# Reshaping an antibody Fv against a DUF4276 protein

Our target is a DUF4276 family protein from Corynebacterium.

Target sequence: MAEPYIYAQLLREGSSDDGLRSILEATLLSVGCDLNSRVEIAPYPSGDKTVLGGLNNLLKQVQPHVVFVHRDADNAGADDRLKEIQEAANQASIDTATDAPVIPVIPVKETEAWILWALHHPEFRSTIPGMDSPDLVPYKTIEHCSAKERLFEIHSKWAEDRGGKRNRRDRFERDRSTWLQNITNVSYLKGCPSFEELYRRCEDLIRTL

Starting antibody Fv: VH: EVQLVESGGGLVQPKGSLKLSCAASGFTFSNYQMNWVRQAPGKGLEWVARIRIDYNDYVTYYADSVKDRFTISRDDSQSMLYLQMNNLKTEDTAMYYCVRQVYPYWGQGTSVTVSS VL: DIQMTQSPASLSASVGETVTITCRASGNIKRFLAWFQQKQGKSPQLLVYNAKNLADGVPSRFSGSGSGTQYSLKINSLQPEDFGSYYCQHAYTDRWTFGGGTKLEIK

This is the structural model for those sequences.
């Protein structure tokens, strides 16, 4: 039986972030390492949602080539999230006796920022019926605002224009997940600083494995 | 089904020019880096050029033997790869293949003969 | 540039034999190595990628191995359809490099 290819796992903050799989797979492909790569969702153990808890649960069961760990920067900032993930990865390596590489995925300030960025791209908008002319958030504002609130406003108007009700949080979470999953081309995020950090980390992975 | 179909080869005199095309289908072309590889008659494989994707500003790489004479380019909206070959030499005579970077699929090739 | 040294350049073997082709890289290529098969008159086709993984449809009598700078392709129980040329290639850097090739001839 042949060895698996690039076998990747994603530890993400919540199930509405599962769509990050798509851009992670596109990134691996773009840096030239996607020979049947798949990014699979790693579950957290019951009752322990810490990064360390998730990594330990995963690495005791499987030996992936890479683990993506997603944490929104939020108000803590990207540097604090990076430190959190690195400390957890170091401890998980000790706890499990494994050296699987860990790549931080830290959207700034939150995952919705990447959706706001992608909305500037007409090909991305075409994946969302009726999203022809959204009120775009300027590029230089996206990583400095409440991206979730700005995306919720765009979603509310889009839903109303389609005959739906505005300000439905449950519909927003479902549609947001779908929109995130539609980010299938790294070019939709070209120039986004927090994504460029992810891209650089993936490039470094290829050179240091 | 991934398909790569090259065209544009032919007979050309030294110092002439020729433009090769490759039509891609069966995959999202804009996500993949692309290559040209050539094979002189009875010889081995020689990498010629590579082009990255829009995210990388279409950065290109060339073998020393073709640098400054050949230009690789792509049109993502039409899923086309190109190789502009200028100042051709007899040693450029080869079968030219369009090759995808990741999980390499090869086209059937297009033949270029440089002869006076 | 990373150079690929492939050996042997040609190989003559009988149906049913086991053959091994080797490829040495001048620097560590981290298993970003592929093997291609080219039958006479045809374009090359992917045989092995990432040093060890068989491409879709490749018979299990083929196997790839190696790491670092040393890689091998093994063909067990050689069949008549295995006749042709074999090339290793690295995809580790911005510039692909192919080995010189091995012509496998059936006695």
């Amino acid at each position: 039986m042949a060895e698996p290819y690039i076998y990747a796992q994603l530890l993400r903050e919540g199930s509405s972030d599962d769509g990050l799989r798509s851009i992670l797979e596109a990134t691996l492909l773009s840096v030239g390492c996607d020979l049947n790569s798949r990014v699979e969702i790693a579950p957290y153990p019951s009752g322990d949602k810490t990064v360390l808890g998730g990594l330990n649960n995963l690495l005791k069961q499987v030996q992936p080539h890479v683990v993506f760990v997603h944490r929104d920067a939020d108000n803590a900032g990207a540097d604090d999230r990076l430190k959190e993930i690195q400390e957890a990865a170091n401890q998980a390596s000790i706890d499990t006796a494994t050296d699987a590489p860990v790549i931080p995925v830290i959207p700034v300030k939150e995952t919705e920022a990447w959706i706001l960025w992608a909305l500037h791209h007409p090909e991305f908008r075409s994946t969302i019926p009726g999203m022809d002319s959204p009120d775009l958030v300027p590029y230089k504002t996206i990583e400095h605002c409440s991206a979730k609130e700005r995306l919720f406003e765009i979603h509310s108007k889009w839903a109303e224009d389609r005959g739906g009700k505005r300000n439905r949080r449950d519909r927003f979470e479902r549609d947001r997940s779908t929109w995130l999953q539609n980010i299938t081309n790294v070019s939709y995020l070209k120039g986004c600083p927090s994504f460029e950090e992810l891209y650089r980390r993936c490039e470094d992975l290829i050179r240091t494995l | 089904e991934v398909q790569l179909v090259e065209s544009g080869g032919g007979l050309v005199q030294p110092k002439g020019s020729l433009k090769l095309s490759c039509a891609a289908s069966g995959f999202t072309f804009s996500n993949y880096q692309m290559n040209w590889v050539r094979q002189a008659p009875g010889k081995g494989l020689e990498w010629v050029a590579r082009i990255r994707i829009d995210y990388n500003d279409y950065v290109t790489y060339y073998a020393d033997s073709v640098k400054d004479r050949f230009t690789i380019s792509r049109d993502d909206s039409q899923s086309m790869l190109y190789l502009q070959m200028n100042n051709l030499k007899t040693e450029d005579t080869a079968m030219y293949y369009c090759v995808r970077q990741v999980y390499p699929y090869w086209g059937q090739g297009t033949s270029v003969t440089v002869s006076s | 540039d990373i150079q690929m040294t492939q050996s042997p350049a040609s190989l003559s073997a009988s149906v049913g034999e086991t053959v091994t082709i080797t490829c040495r890289a001048s620097g560590n290529i981290k298993r970003f190595l592929a093997w291609f098969q080219q039958k006479q008159g045809k374009s090359p086709q992917l045989l092995v990628y990432n040093a060890k993984n068989l491409a879709d449809g490749v018979p299990s009598r083929f196997s790839g191995s190696g790491s670092g700078t040393q890689y091998s392709l093994k063909i067990n129980s050689l069949q008549p359809e295995d006749f042709g040329s074999y090339y290793c290639q690295h995809a580790y850097t911005d510039r692909w490099t192919f080995g010189g090739g091995t012509k496998l001839e059936i006695k």

Every structure and every effect on binding we discuss is a computer prediction, not a measurement.

## L:p.Tyr49Ile and L:p.Tyr92Gly

We number each chain sequentially; H: and L: mark the antibody's heavy and light chains, and target residues have no prefix. Let's begin with two tyrosines. L:Tyr49, in the framework, rests against the target's Tyr5, while L:Tyr92, in CDR-L3, grazes Ile206 and Arg207.

Once isoleucine and glycine are introduced, the predicted interaction stays about the same. L:Ile49 settles against Asp34 and L:Phe32 gains Leu209, but some heavy-chain hydrogen bonds disappear. Gains and losses may cancel. The starting design remains the running best.

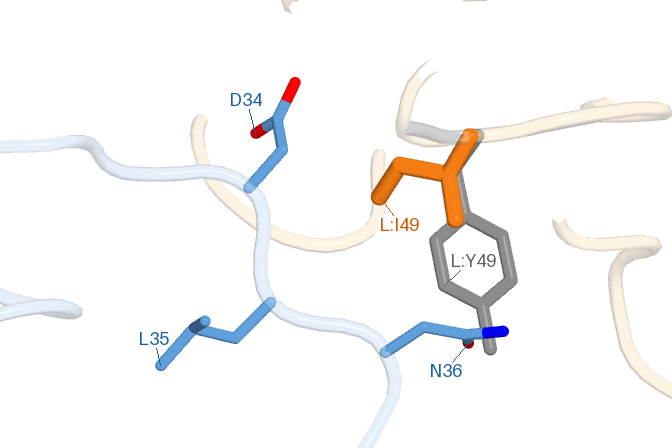
L:p.Tyr49Ile, with the old binder laid onto the new pose: old side chain gray, new one orange, and target Asp34, Leu35 and Asn36 blue. Dashes in these pictures mark polar contacts in a single prediction; the text follows the consensus of the predictions, so the two can differ.

## H:p.Asn31Lys and L:p.Tyr92Ser

In CDR-H1, H:Asn31 hydrogen-bonds to Asn185 and the backbone of Thr184. It becomes lysine, and the peripheral L:Tyr92 becomes serine.

For this mutant, we'd expect stronger binding than the running best's, so both changes carry forward. H:Lys31 keeps the Thr184 bond and lies against Leu29 and Asn185; L:Ser92 makes no lasting contact. Lysine's long hydrocarbon stem may help by covering Leu29, though we can't separate the two changes.

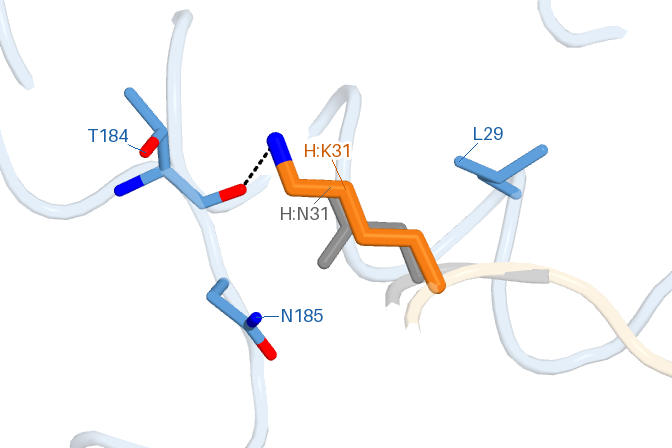
H:p.Asn31Lys beside target Leu29, Thr184 and Asn185.

## H:p.Tyr103Val

Now to CDR-H3, where H:Tyr103 only brushes Asp34. The prediction classifies the valine mutant as strongly affinity-reducing, and we keep tyrosine.

Valine finds no stable partner, while L:Lys30 loses Leu209 and L:Thr93 loses Ile206. So faint an original contact hardly explains the drop. Perhaps valine, which branches next to the backbone, alters the loop's shape.

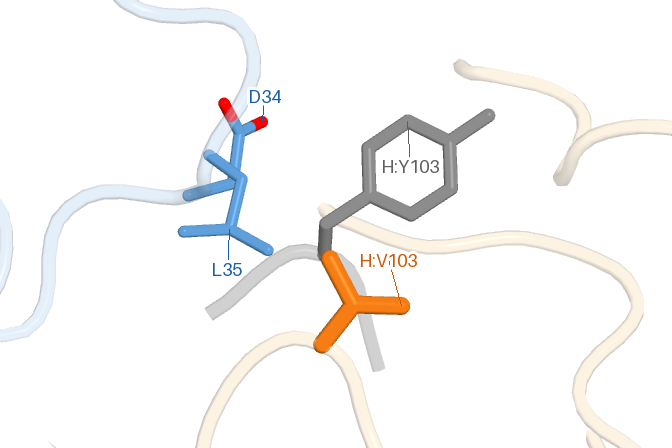
H:p.Tyr103Val near target Asp34 and Leu35.

## H:p.Tyr32Arg and H:p.Gln33Thr

Back in CDR-H1, H:Tyr32 leans on Leu29, and H:Gln33 hydrogen-bonds to the backbone of Ser30.

Once arginine and threonine replace them, the modelled interaction weakens sharply, so neither stays. No reliable bound arrangement emerges for us to inspect. A charge may sit poorly beside Leu29, or threonine may be too short to reach Ser30.

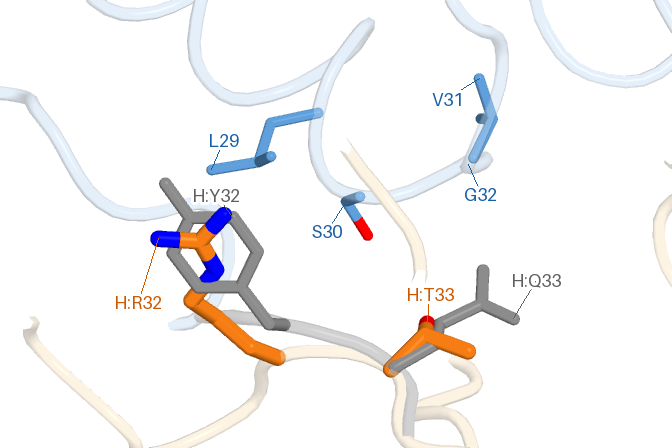
H:p.Tyr32Arg and H:p.Gln33Thr laid onto the earlier pose, with target Leu29 through Gly32.

## H:p.Lys31Ser, L:p.Lys30Gly and L:p.Asn53Ile

This mutant alters three loops. H:Lys31 touches Leu29, Thr184 and Asn185, L:Lys30 lies against Leu209, and L:Asn53 meets Tyr5.

Here we'd expect binding far weaker than the running best's, and we set it aside. H:Ser31 merely skims the surface, without the Thr184 bond. L:Gly30 bonds backbone to backbone with Leu209, L:Ile53 retains Tyr5, and L:Arg31 gains His65. Lost reach at heavy position 31 is one plausible cause; a more flexible CDR-L1 is another.

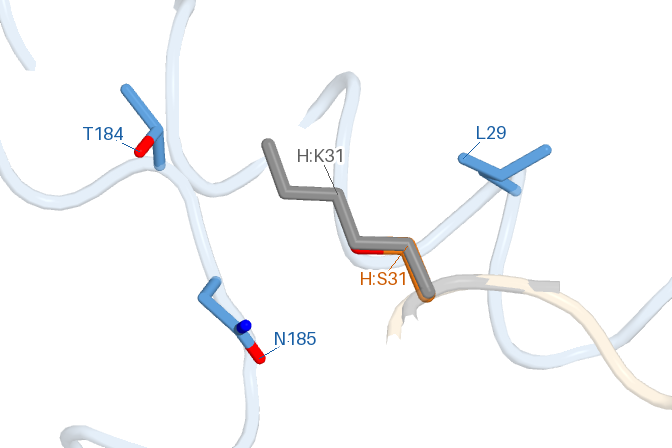
H:p.Lys31Ser with target Leu29, Thr184 and Asn185.

## L:p.Asn50Phe, L:p.Asn53Phe and L:p.Trp96Ser

In CDR-L2, L:Asn50 lightly touches Tyr5, Tyr7, Asp34 and Leu35, and L:Asn53 rests on Tyr5. L:Trp96, in CDR-L3, has no consistent target contact.

This mutant's computed classification is affinity-enhancing, and it becomes the running best. L:Phe50 presses on Leu35, L:Phe53 grazes Pro4, and L:Ser96 stays unengaged. Elsewhere, L:Ile2 gains Thr208, while L:Lys30 and L:Phe32 release Leu209. An aromatic ring against leucine is a good hydrophobic match, but any of the three changes could contribute.

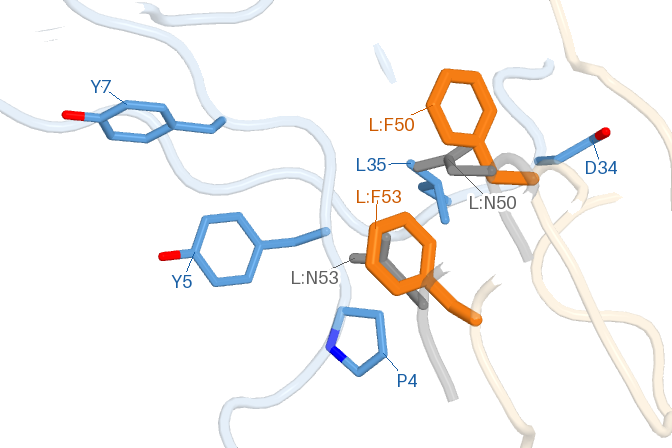
L:p.Asn50Phe and L:p.Asn53Phe with target Pro4, Tyr5, Tyr7, Asp34 and Leu35.

## H:p.Pro104Phe

H:Pro104 sits in CDR-H3 without any persistent hold on the target. Once phenylalanine is introduced, the predicted interaction weakens greatly, so proline stays.

Notice that contacts actually appear: the new ring meets Pro4, and L:Tyr49 meets Tyr5. These don't explain the loss. Proline restricts the backbone, so its role may be to hold the loop in shape.

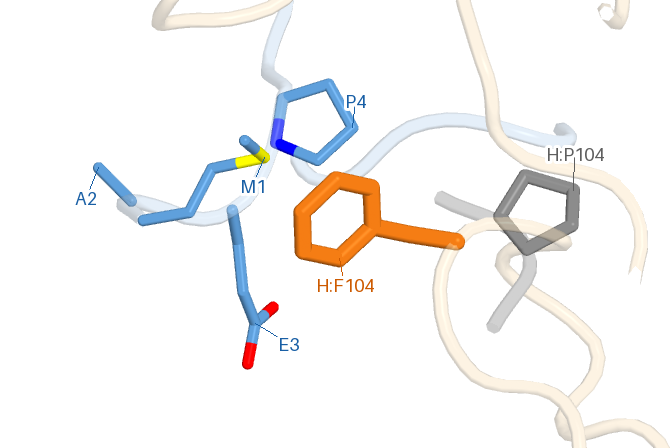
H:p.Pro104Phe, with the old binder laid onto the new pose, beside target Met1 through Pro4.

## H:p.Tyr32Leu and H:p.Arg52Phe

H:Tyr32 covers Leu29. H:Arg52, in CDR-H2, hydrogen-bonds to Tyr199 and the Ser30 backbone, and forms a salt bridge with Glu203.

For this mutant, we'd expect much weaker binding than the running best's, and we drop it. The antibody can't be placed with confidence. Phenylalanine offers neither arginine's charge nor its hydrogen-bond donors, a likely cost, although losing the tyrosine may matter too.

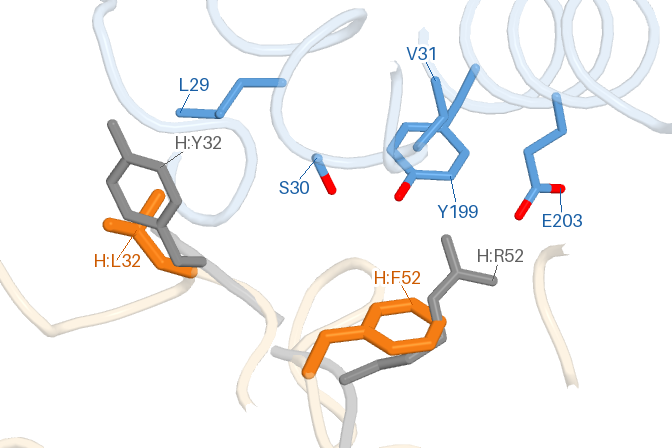
H:p.Tyr32Leu and H:p.Arg52Phe laid onto the earlier pose, with target Leu29, Ser30, Tyr199 and Glu203.

## L:p.Phe32Ile

L:Phe32, in CDR-L1, sits against Ile206. We classify the isoleucine mutant, by prediction, as affinity-reducing, and retain the ring.

Isoleucine still reaches Ile206, and L:Lys30 regains Leu209, but L:Ile2 loses Thr208. Hydrophobicity alone seems insufficient here; a broad, flat side chain may seat the light chain better.

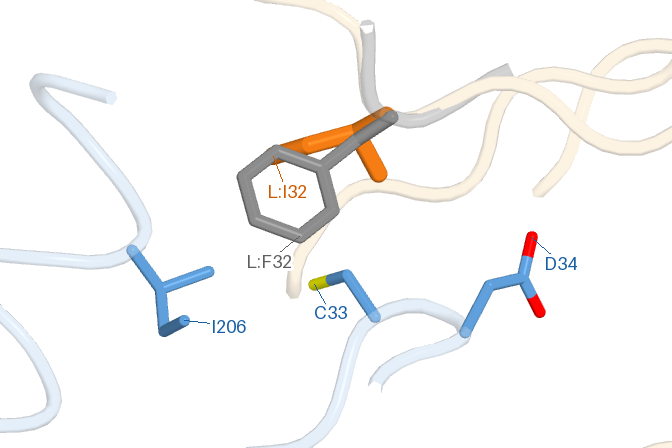
L:p.Phe32Ile beside target Cys33, Asp34 and Ile206.

## H:p.Gln101His, H:p.Val102Ala and L:p.Lys30Ile

In CDR-H3, H:Val102 nestles against Leu29, Gly32 and Cys33, while H:Gln101 has no regular target partner. L:Lys30 just brushes Leu205 and Arg207.

With these changes in place, the computed interaction weakens severely, and the running best stands. We get no trustworthy complex. Alanine may leave a hydrophobic gap where valine sat, but its effect isn't isolated.

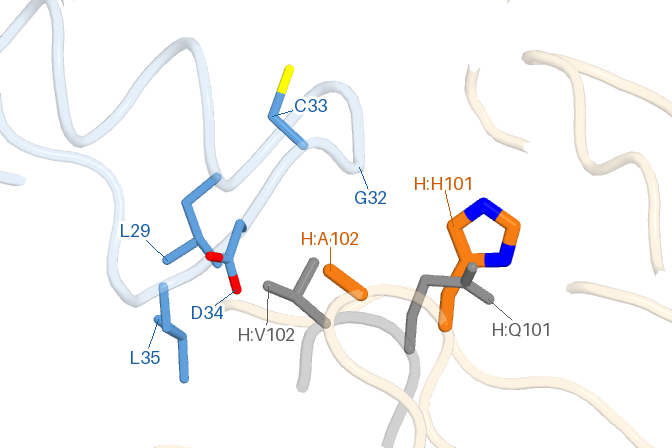
H:p.Gln101His and H:p.Val102Ala with target Leu29 and Gly32 through Leu35.

## H:p.Lys31Asn, H:p.Asp57Tyr and L:p.Thr93Asn

H:Lys31, which spans Leu29, Thr184 and Asn185, reverts to asparagine. H:Asp57, in CDR-H2, forms a salt bridge with Lys190, and L:Thr93, in CDR-L3, currently makes no stable contact.

We'd expect this mutant to bind far more weakly than the running best, so we leave it behind. Its bound position is uncertain. Since the starting design accommodates H:Asn31, the reversion alone seems an incomplete explanation; removing a negative charge beside Lys190 may add to the damage.

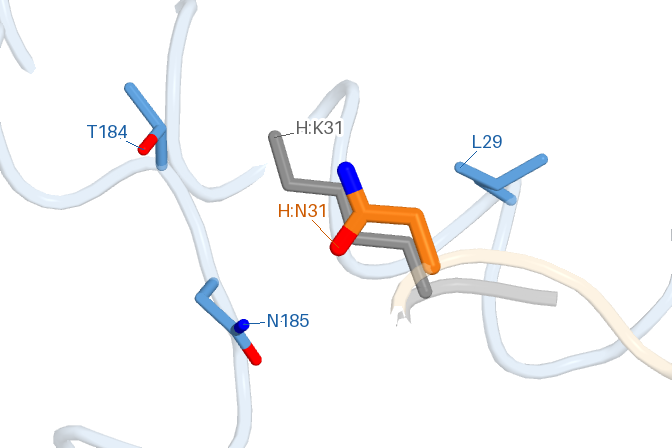
H:p.Lys31Asn laid onto the earlier pose, with target Leu29, Thr184 and Asn185.

## H:p.Tyr103Lys

We return to H:Tyr103, which in the running best has no sustained target contact. The lysine mutant is classified as affinity-enhancing in the prediction, and it becomes the running best.

Lysine only grazes Asp34 and Ser37, so direct contacts explain little. Its positive charge may be drawn toward Asp34, and its unbranched chain may suit the loop better than valine does.

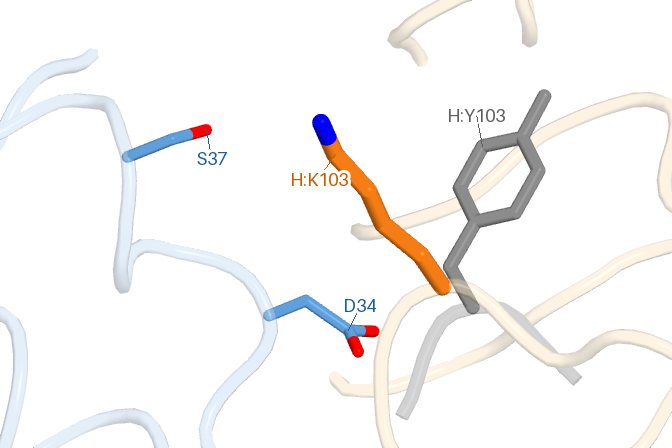
H:p.Tyr103Lys near target Asp34 and Ser37.

## H:p.Lys31Ile, H:p.Tyr32Asp and L:p.Phe50Tyr

H:Lys31 and H:Tyr32 both cover Leu29, with the lysine also reaching Thr184 and Asn185. L:Phe50 now lies against Leu35 and His65.

Once all three are replaced, the modelled interaction weakens drastically, and we keep none of the changes. No convincing placement is found. Aspartate beside hydrophobic Leu29 is a reasonable suspect, as is isoleucine's lack of a hydrogen-bonding side chain.

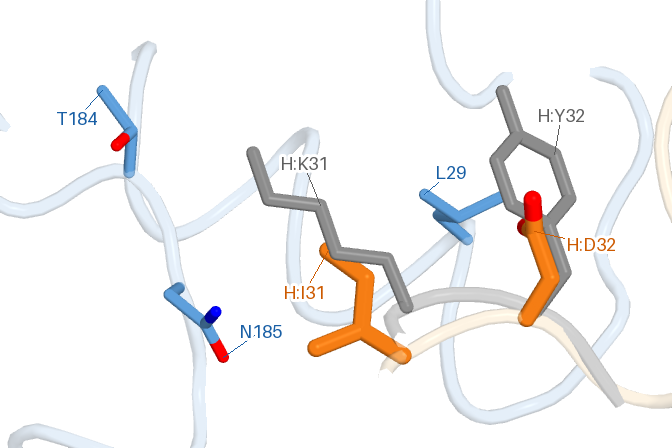
H:p.Lys31Ile and H:p.Tyr32Asp laid onto the earlier pose, with target Leu29, Thr184 and Asn185.

## H:p.Tyr55Arg, H:p.Asn56Ile and L:p.Tyr49Trp

In CDR-H2, H:Tyr55 fits among Val186, Lys190, Phe195 and Tyr199, and H:Asn56 hydrogen-bonds to Tyr199. L:Tyr49 now touches Asp34 and hydrogen-bonds to Arg38.

For this mutant, expected binding falls far below that of the running best, which we retain. Without a dependable structure, we can only infer why. Arginine would bring positive charge into a largely hydrophobic patch beside Lys190, isoleucine can't make asparagine's bond, and tryptophan may crowd its neighbours.

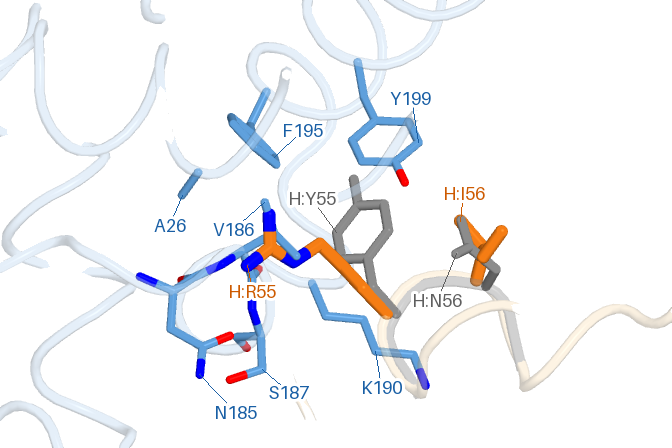
H:p.Tyr55Arg and H:p.Asn56Ile laid onto the earlier pose, with target Val186, Lys190, Phe195 and Tyr199.

## L:p.Arg31Thr

L:Arg31, in CDR-L1, hydrogen-bonds to His65. The threonine mutant's predicted classification is affinity-reducing, so arginine stays.

Threonine makes no lasting contact, probably because it's too short. L:Phe32 also loses Cys33, which H:Val102 picks up, and L:Tyr49 shifts its packing from Asp34 to Tyr5. Arginine's reach may help position this edge of the interface.

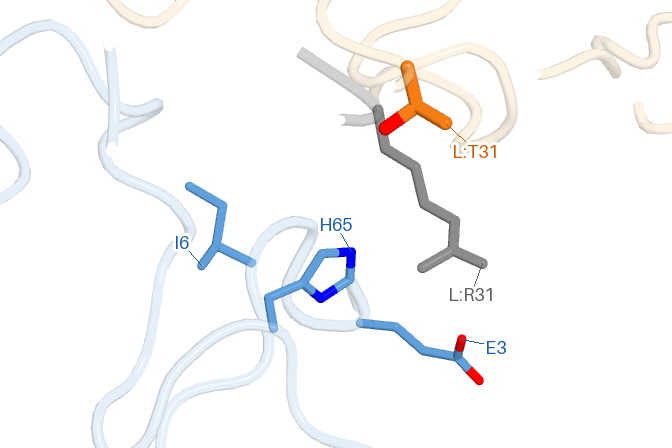
L:p.Arg31Thr with target Glu3, Ile6 and His65.

## H:p.Lys31Asp and H:p.Gln33Trp

H:Lys31 lies across Leu29 and Asn185 and bonds to Thr184, while H:Gln33 hydrogen-bonds to the backbones of Ser30 and Val31.

Once aspartate and tryptophan are introduced, the predicted interaction weakens steeply, and both are discarded. H:Asp31 bonds to Asn185 but gives up Leu29 and Thr184. H:Trp33 keeps the Ser30 bond, loses the Val31 bond and spreads over Ser30 through Gly32, while H:Ile53 gains Ser30. The added packing apparently can't make up for what is lost, though either change could be responsible.

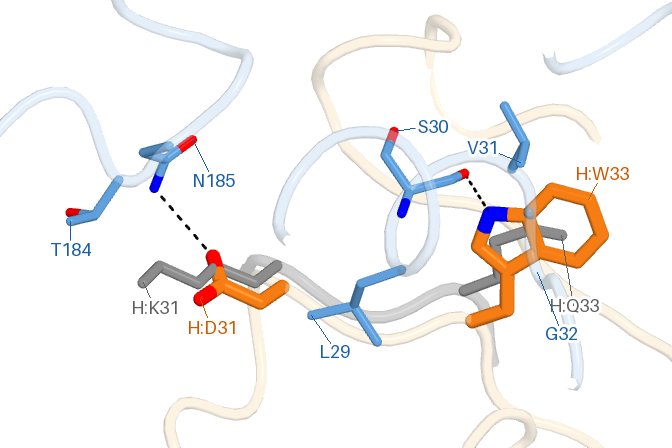
H:p.Lys31Asp and H:p.Gln33Trp with target Leu29 through Gly32, Thr184 and Asn185.

## The final design and what this target wants

Our overall best combines H:p.Asn31Lys, H:p.Tyr103Lys, L:p.Asn50Phe, L:p.Asn53Phe, L:p.Tyr92Ser and L:p.Trp96Ser. It is predicted to bind far better than the start, with a confidently modelled interface.

Final sequence: VH: EVQLVESGGGLVQPKGSLKLSCAASGFTFSKYQMNWVRQAPGKGLEWVARIRIDYNDYVTYYADSVKDRFTISRDDSQSMLYLQMNNLKTEDTAMYYCVRQVKPYWGQGTSVTVSS VL: DIQMTQSPASLSASVGETVTITCRASGNIKRFLAWFQQKQGKSPQLLVYFAKFLADGVPSRFSGSGSGTQYSLKINSLQPEDFGSYYCQHASTDRSTFGGGTKLEIK

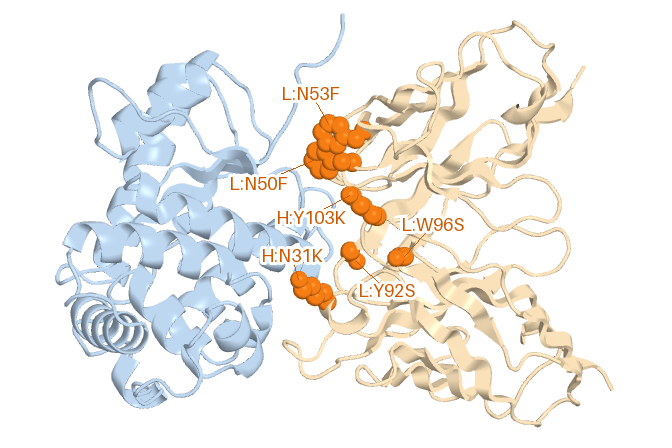
The whole final complex, with the target pale blue, the binder pale orange and side chains that differ from the start as orange spheres.

So what do the predictions favour? Around the target's Leu29, they favour hydrophobic cover from the stem of H:Lys31, the ring of H:Tyr32 and the compact H:Val102, with H:Gln33 bonding to the nearby backbone. In CDR-H2, they favour an aromatic H:Tyr55 surrounded by polar partners: H:Arg52 for Glu203, H:Asn56 for Tyr199, and H:Asp54 and H:Asp57 for Lys190. These assignments rest on modelled contacts and combined changes, so each is tentative. The same holds for the rings of L:Phe50, against Leu35 and His65, and L:Phe53, against Arg38.

Single changes give us firmer guidance. The predictions prefer aromatic L:Phe32 to isoleucine against Ile206, long L:Arg31 to threonine by His65, H:Lys103 to tyrosine or valine near Asp34, and H:Pro104 to phenylalanine. Overall, they argue against uncovering Leu29, removing charge partners, or assuming that a CDR-H3 residue is free to vary because it makes little contact with the target.